# Swapping side chains on a minibinder for phage regulatory protein CII

A methionine in a loop of phage regulatory protein CII (CP76) gives this site its character: it offers its backbone to a binder strand for hydrogen bonding, much as a neighbouring strand in a sheet would. The binder here is a 64-residue miniprotein. All structures and all effects of swaps are inferred from computer predictions, not measured.

Target sequence: MRIKDLSFYQRKAAMADLIERVGGPTRAGQLLTVTQQLMSRVKDRDDPTMLTLDGKLALELECGEPVVTRVEAELLGFRLEPIARPVAEPDGTPFDAHAAVMAEVADLCRSFSRSVADGKYSRTDAVTVGRDLAELRRSIERFDRVHAAILAGVSA

Starting binder: SVKSIEEKDYGVRIHLKSGRVLDVRYDYSVYLYNKKGFPVLEYYYDDNLDISEGAEDAVERMAQ

This is the structural model for those sequences.
Amino acid sequence: MRIKDLSFYQRKAAMADLIERVGGPTRAGQLLTVTQQLMSRVKDRDDPTMLTLDGKLALELECGEPVVTRVEAELLGFRLEPIARPVAEPDGTPFDAHAAVMAEVADLCRSFSRSVADGKYSRTDAVTVGRDLAELRRSIERFDRVHAAILAGVSA
Amino acid sequence: SVKSIEEKDYGVRIHLKSGRVLDVRYDYSVYLYNKKGFPVLEYYYDDNLDISEGAEDAVERMAQ
């Protein structure tokens, strides 16, 4: 839960950045219904005051960027990948997402068959097949998001 | 400033005149609840302090 080591200062810096991204300590205080003086304490790297999980999430939702969450993920050895596509088409129905996976499987099968037709697997072949592997991975991730949304009841 | 203090199993709950609430716990954690009842700020008081001293520290730091 609480980490009092090197990560403390990294999280404090992220919280300061988050407060500025929502429009500064006065605006952040209005959003959280606390004083701007308390927000200034969060911004002060030497002050032990932090945003809670709820406070952090509220500000991140307001500015649309997971500023603190990203730093915490990176401290744990992970990167964030966006789920929502702001101006992109929706992920579609379960049937659409499944069809997309099958199409990418077909593409991978086709490109691999071409790549080994002469009995060789060149660096150029590996680049081409690797592109199709990446597309397949992305289609599987899309299907996972559709499935997760159904289980959570968001798309219903 | 302080309106009232409740004893709880986990420590003390301090109701501020502003309508905010401080929870000061025996595990040295402090949570500030805003007027809408959401916990939005936290810190830990020094583990050399007892609960009474922790509560005083919390009010000084967070009751503005």

That methionine is target Met50. It and target Thr52 pair with the backbone of binder Glu42 and Val40, respectively, while binder Leu41 lies against target Leu38, Met39, Thr49 and Leu51. A binder loop carrying Asn34 meets target Leu32 and Thr33, and the binder helix brings in Arg61 and Met62. Each design is built from and compared with the best so far, which I call the reference.

## The pairing strand and its neighbours

Design 1 makes the swaps E42T/M62L, and predicted binding is improved. On the strand, Thr42 keeps the glutamate's backbone bond to target Met50 and its packing against Met50 and Thr52. On the helix, Met62 rests on target Leu38, whereas Leu62 only grazes Leu38 and Thr49. Binder Val40 also loses touch with target Gly55. These contacts don't explain the gain, and neither swap can be credited alone. Both carry forward.

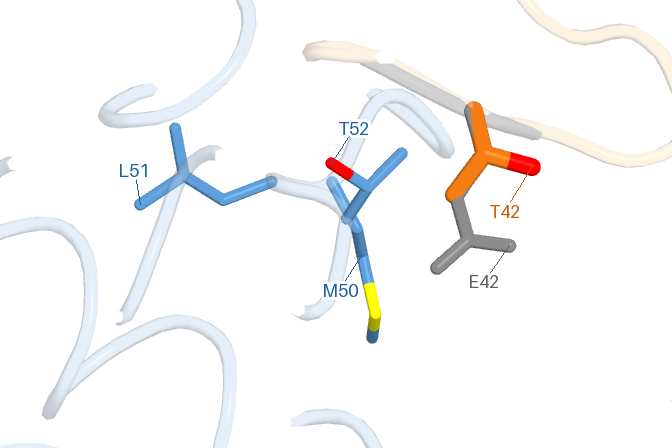
E42T beside target Met50, Leu51 and Thr52, with the old side chain gray, the new one orange and target residues blue. Here and below, any dashes link polar atoms that lie close in one sampled model; the discussion ignores those that don't recur across predictions.

Design 2 is L62Y, which sharply reduces predicted binding. Tyrosine sits more firmly against target Leu38 and Thr49 than leucine does, but neighbouring binder Arg61 loses its backbone hydrogen bond to target Arg41. The bulky ring may shift the helix, making the extra packing a poor trade. Leu62 stays.

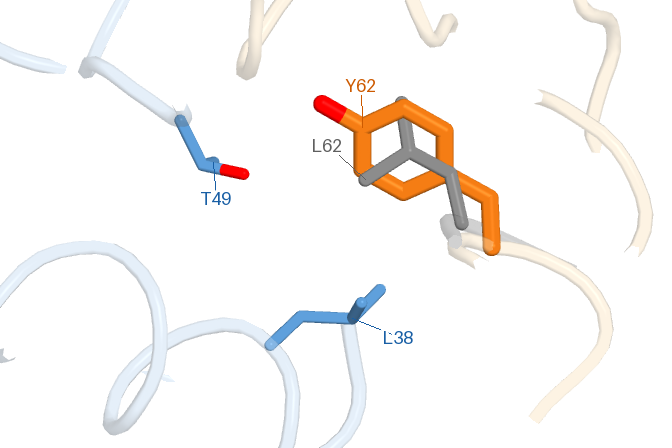
L62Y with target Leu38 and Thr49.

With N34Y/L41A in design 3, predicted binding is greatly reduced. In the reference, Asn34 hydrogen bonds to the backbone of target Leu32 and leans on Thr33, while Leu41 covers the largely hydrophobic patch around target Leu38 and Leu51. The variant has no reliable placement, so its contacts can't be read. Losing the small amide, losing most of the leucine side chain, or both could be responsible.

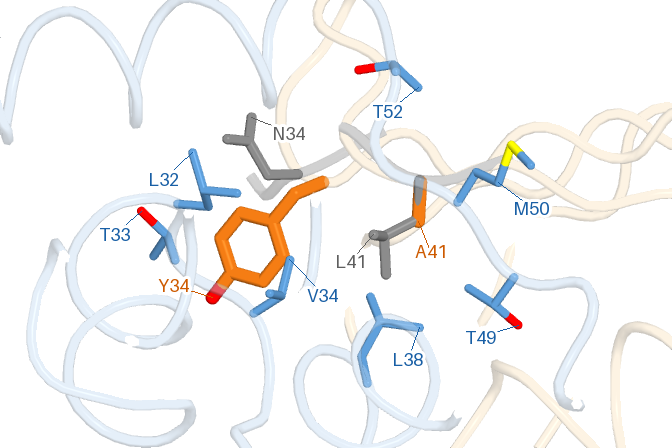
N34Y/L41A among target residues including Leu32, Thr33, Leu38 and Thr49.

Design 4 carries P39S alone and improves predicted binding. This residue sits in the loop leading into the pairing strand. Both versions make a backbone hydrogen bond to target Thr52, but serine drops proline's contact with target Asp54. A more flexible entry to the strand may help, as might taking a nonpolar ring away from a carboxylate. This becomes the reference.

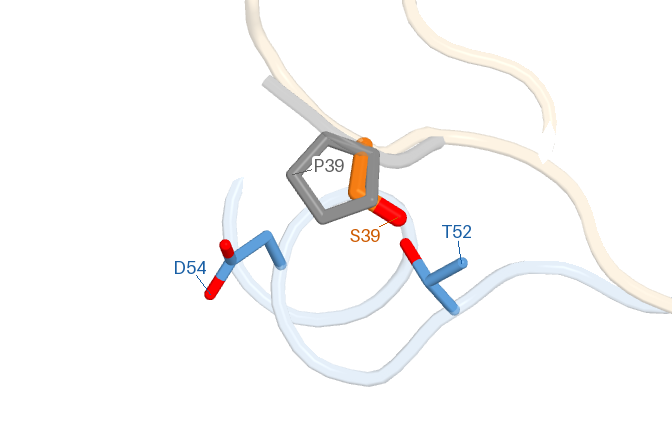
P39S next to target Thr52 and Asp54.

Design 5 combines L41V/R61D, and predicted binding is heavily reduced. Arg61 normally forms a salt bridge with target Asp47, lies against Pro48 and the like-charged Arg41, and makes a backbone hydrogen bond to the latter. Aspartate would put a negative charge near that acid, while valine shortens the strand's reach into the hydrophobic patch. Either is a plausible cost, but the modelled complex is too uncertain to tell.

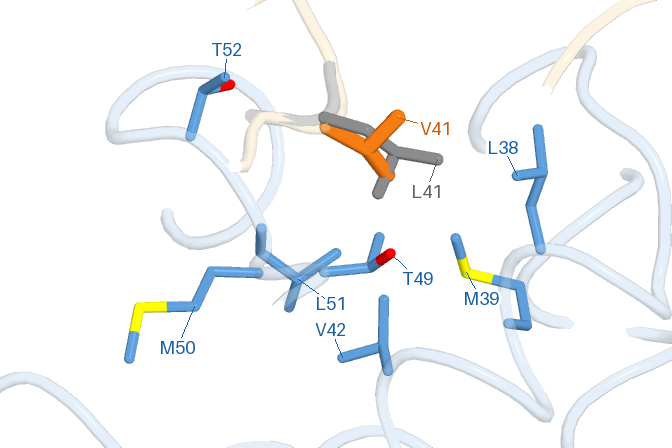
L41V facing target Leu38, Met39, Thr49, Leu51 and their neighbours.

## The rim and the contacts around target Met50

S29Q/D47E, design 6, leaves predicted binding essentially unchanged. Binder position 29, on another strand, has no lasting target contact as serine or glutamine. At binder loop position 47, the longer glutamate just reaches target Arg2, which aspartate does not. The charges are complementary, but so slight a touch seems to add little. Neither swap is kept.

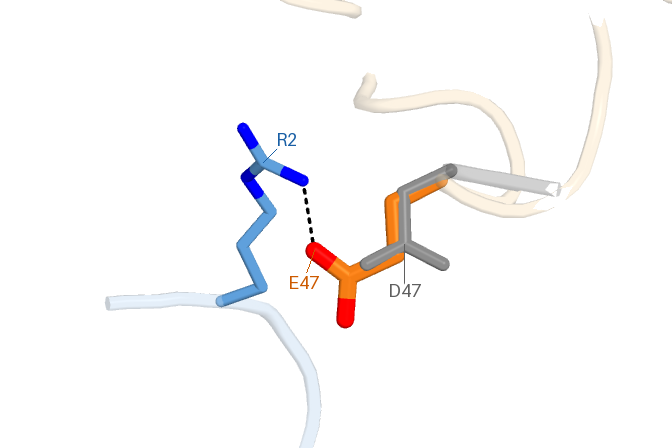
Binder swap D47E near target Arg2.

Design 7 tries D23E, and predicted binding is about the same. Neither acid at this strand position engages the target consistently, so an extra methylene with the same charge has little to alter. The reference keeps Asp23.

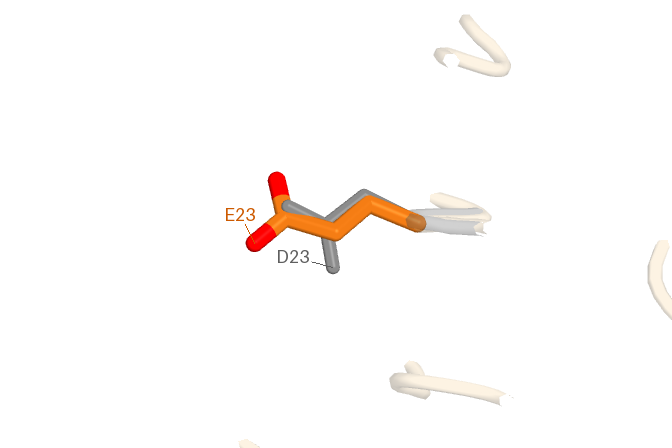
D23E, with no target residue near enough to draw.

For design 8, T42E/D47E, predicted binding is effectively unchanged. The restored Glu42 makes the same backbone bond to target Met50 and the same packing as threonine, and binder Glu47 finds no steady partner. Backbone pairing probably explains why both residues work at 42. The result also cautions against crediting threonine for the gain in design 1. The reference stands.

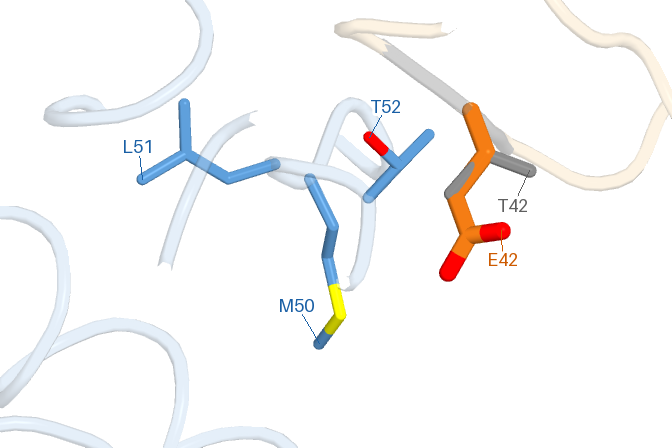
T42E alongside target Met50, Leu51 and Thr52.

## The loop at target Thr33, the strand and the helix

Design 9 introduces N34Q/E60I, with a large reduction in predicted binding. Beforehand, Asn34 bonds to the backbone of target Leu32, and helix residue Glu60 brushes target Arg41. Afterwards there is no trustworthy arrangement to inspect. Glutamine keeps the amide but may carry it too far for that bond, and isoleucine removes a negative charge near the arginine. The two effects can't be separated.

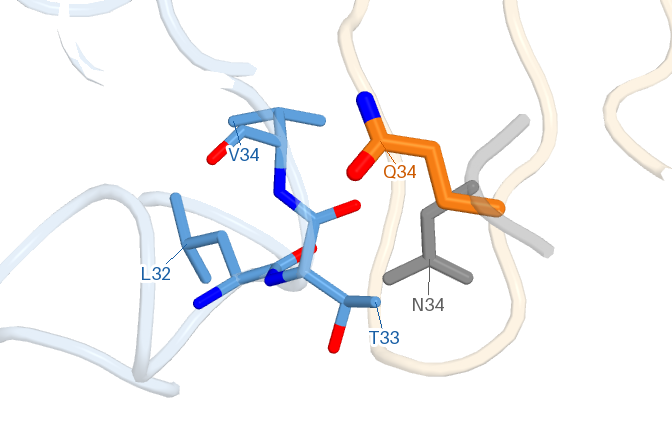
N34Q laid onto the reference pose, with target Leu32, Thr33 and Val34.

In design 10, T42L/Y44S, predicted binding is strongly reduced. Both sit on the pairing strand, where Thr42 lies against target Met50 and Thr52, and Tyr44 skims target Arg2. The variant can't be placed with confidence. Threonine and tyrosine both favor strand geometry, so replacing them together might loosen the segment that has to line up with the target.

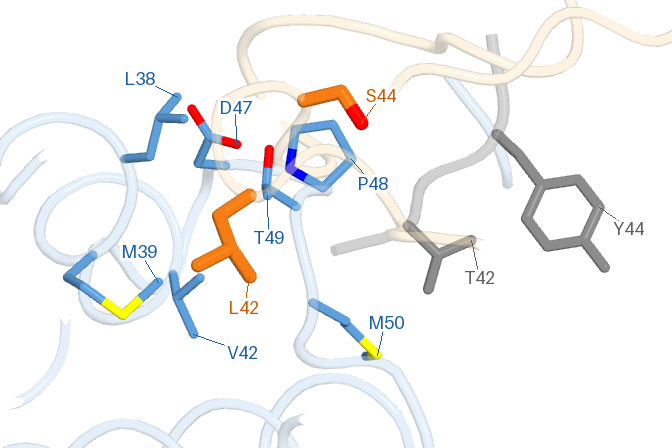
T42L/Y44S overlaid on the reference pose, with target residues including Pro48, Thr49 and Met50.

Design 11 pairs S39Y/Y44E, and predicted binding is reduced. Tyr39 keeps the backbone bond to target Thr52 and adds packing on Thr52 and Asp54. Glu44 lightly touches target Met1 as well as Arg2. The return of the Asp54 contact recalls proline and suggests that crowding this acid is unhelpful, although the swap at 44 could also be the cause.

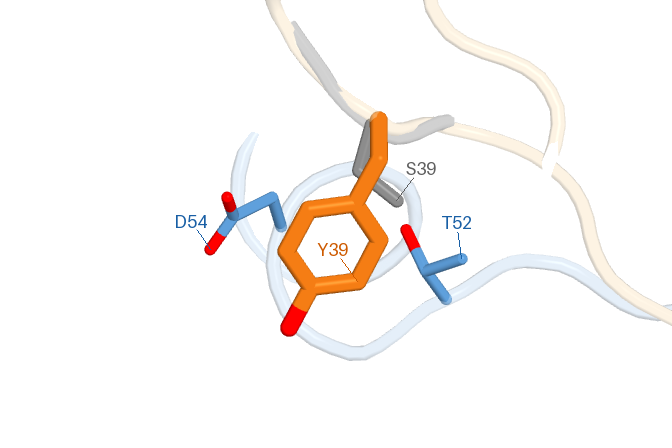
S39Y with target Thr52 and Asp54.

T42E/R61L makes design 12, whose predicted binding is greatly reduced. Position 42 keeps its contacts. Leu61 still rests on target Arg41, but the backbone bond to it, the packing on target Pro48 and the salt bridge to target Asp47 all disappear. Since Glu42 is tolerated in design 8, losing the arginine is the likelier explanation, though R61L is never tested alone. Removing the like-charge pair does not appear to compensate.

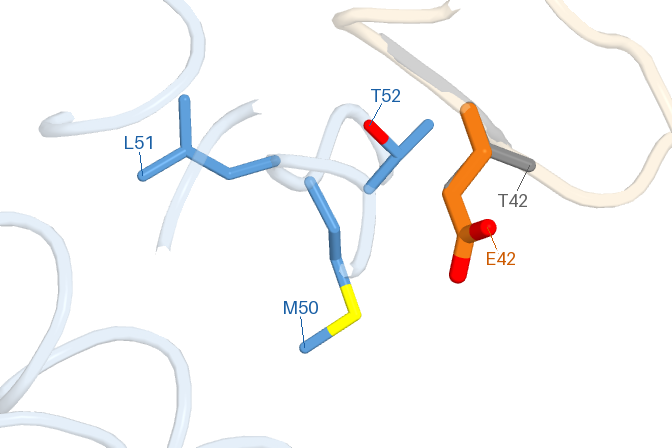
T42E against target Met50, Leu51 and Thr52.

Design 13, V40A/Q64D, shows reduced predicted binding. Ala40 preserves the backbone bonds to target Thr52 but loses valine's packing on target Leu32. Binder Phe38 now contacts target Leu32, Asp54 and Gly55, and the terminal residue 64 keeps its backbone bond to target Thr35. Phe38 may be an imperfect substitute for valine's nonpolar contact, but the added charge at 64 could matter too. Design 4 remains the reference.

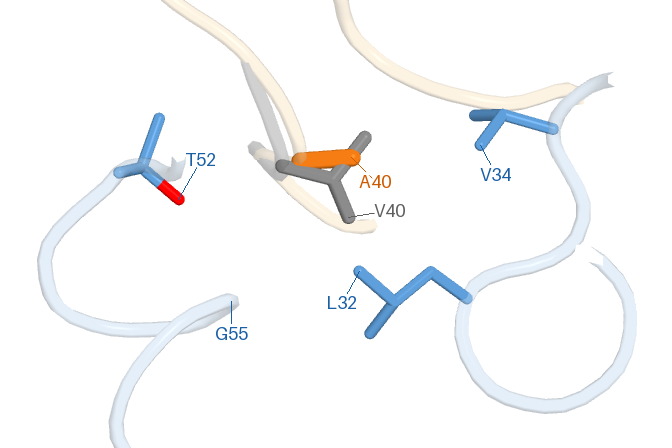
V40A with target Leu32, Val34, Thr52 and Gly55.

## Around target Thr33 and Leu38, and along the strand

Design 14 brings R20N/D47E, and predicted binding is improved. On a separate binder strand, Arg20 grazes target Thr33 and Leu38, while the shorter, neutral Asn20 grazes Thr33 and Val34. Binder position 47 has no steady contact either way. Elsewhere, binder Lys36 gains packing on target Thr33, and binder Gln64 on target Leu38. Removing a long charged side chain may let these neighbours settle. That would fit the neutral results of earlier designs containing D47E, but R20N is not isolated. Both swaps enter the reference.

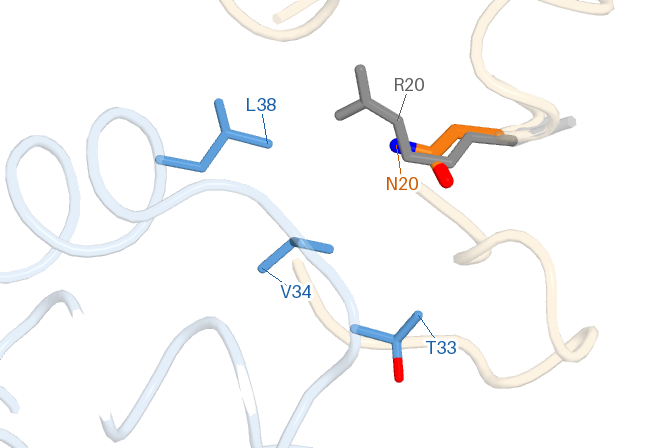
R20N near target Thr33, Val34 and Leu38.

With L41V/Y44G, design 15 has reduced predicted binding. Val41 touches target Thr49 and Met50, giving up leucine's contacts with Leu38, Met39 and Leu51. The binder's own Leu32 now meets target Leu38, and its Val40 meets target Val34. Valine seems too short for the patch, which would also fit designs 3 and 5. Position 44 has no steady contact before or after, though glycine could still weaken the strand.

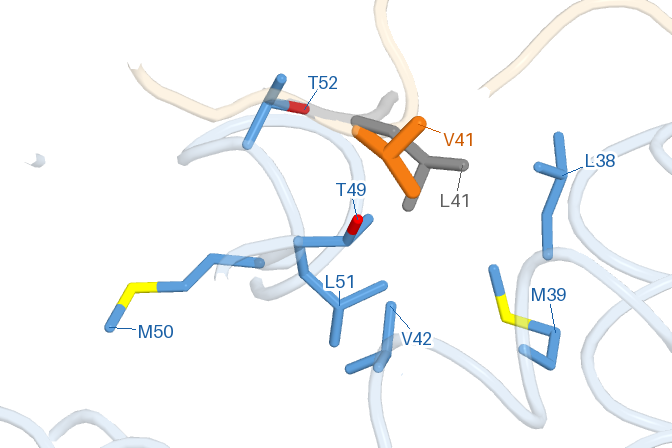
L41V with target residues including Leu38, Met39, Thr49, Met50 and Leu51.

Design 16 tests S39Q/Y44F, and predicted binding is roughly unchanged. Gln39 retains the backbone bond to target Thr52 and also lies against that residue, without packing on Asp54. Phe44 settles against target Arg2, where the reference tyrosine has no lasting contact. The added contacts bring no clear net benefit, so the swaps are not carried forward.

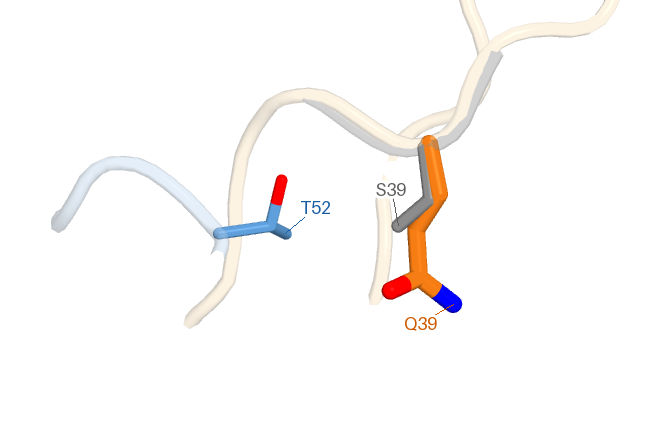
S39Q beside target Thr52.

Design 17 makes N20T/N34T, which reduces predicted binding. Thr20 loses the light contacts with target Thr33 and Val34. Thr34 still rests on target Thr33 but no longer bonds to the backbone of target Leu32, and binder Lys35 and Lys36 both come off Thr33. Binder Gln64 gains packing on target Val34 and a hydrogen bond to the backbone of Thr35. My inference is that the Asn34 bond helps position the whole loop, though the swap at 20 may contribute.

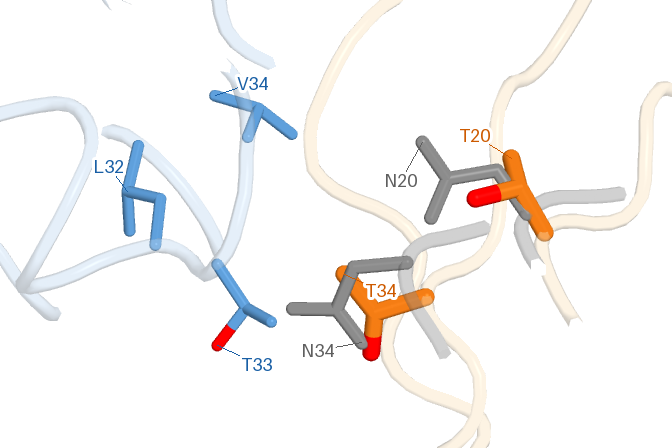
N20T/N34T around target Leu32, Thr33 and Val34.

In design 18, Y44F/L62R, predicted binding is sharply reduced. In the reference, Leu62 lies on target Leu38 and Tyr44 has no steady partner; the variant yields no dependable complex. Phe44 is tolerated in design 16, so I suspect the long, charged arginine facing a hydrophobic residue, although this pair doesn't prove it. Neither swap is kept.

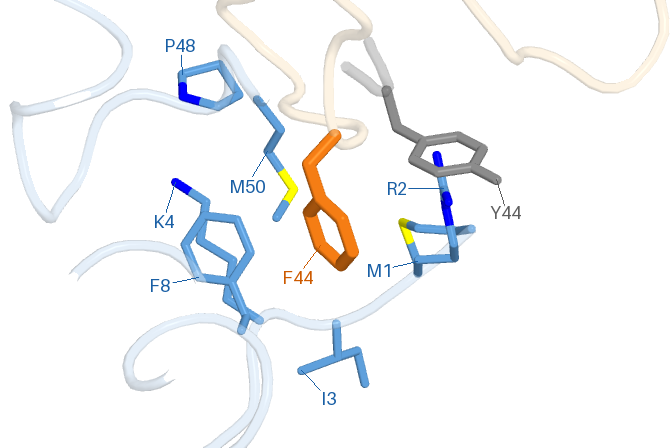
Y44F with target residues including Arg2, Phe8, Pro48 and Met50.

## The whole interface

The best overall is design 14, which carries R20N/P39S/E42T/D47E/M62L. Its predicted binding is greatly improved over the start, and its interface is modelled with confidence.

Final binder: SVKSIEEKDYGVRIHLKSGNVLDVRYDYSVYLYNKKGFSVLTYYYDENLDISEGAEDAVERLAQ

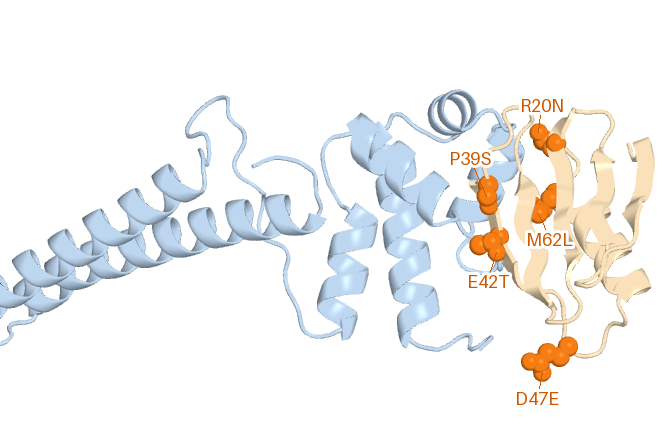
The final complex, with the target pale blue, the binder pale orange and side chains that differ from the start as orange spheres.

The predictions favor a binder strand that pairs through positions 40 and 42 with the backbone of target Thr52 and Met50. Valine at 40 adds packing on target Leu32, leucine at 41 reaches across target Leu38, Met39 and Leu51, and either threonine or glutamate serves at 42. Around the strand, they favor asparagine at 34 for its bond to the target backbone, arginine at 61 for its salt bridge to target Asp47, and a medium-sized aliphatic residue at 62 against target Leu38. Serine is preferred to proline at 39, and a short neutral amide at 20 is part of the best combination.

The things to avoid, as modelled, are shorter side chains at 40 and 41, replacements for Asn34 or Arg61, and a bulky ring or positive charge at 62. Designs that give up the aromatic residue at 44 also fare worse, despite its faint contacts. Apart from the tyrosine at 62, these warnings rest on paired swaps, so hold them more loosely. The mild swaps tried at binder positions 23, 29 and 47 appear to matter little.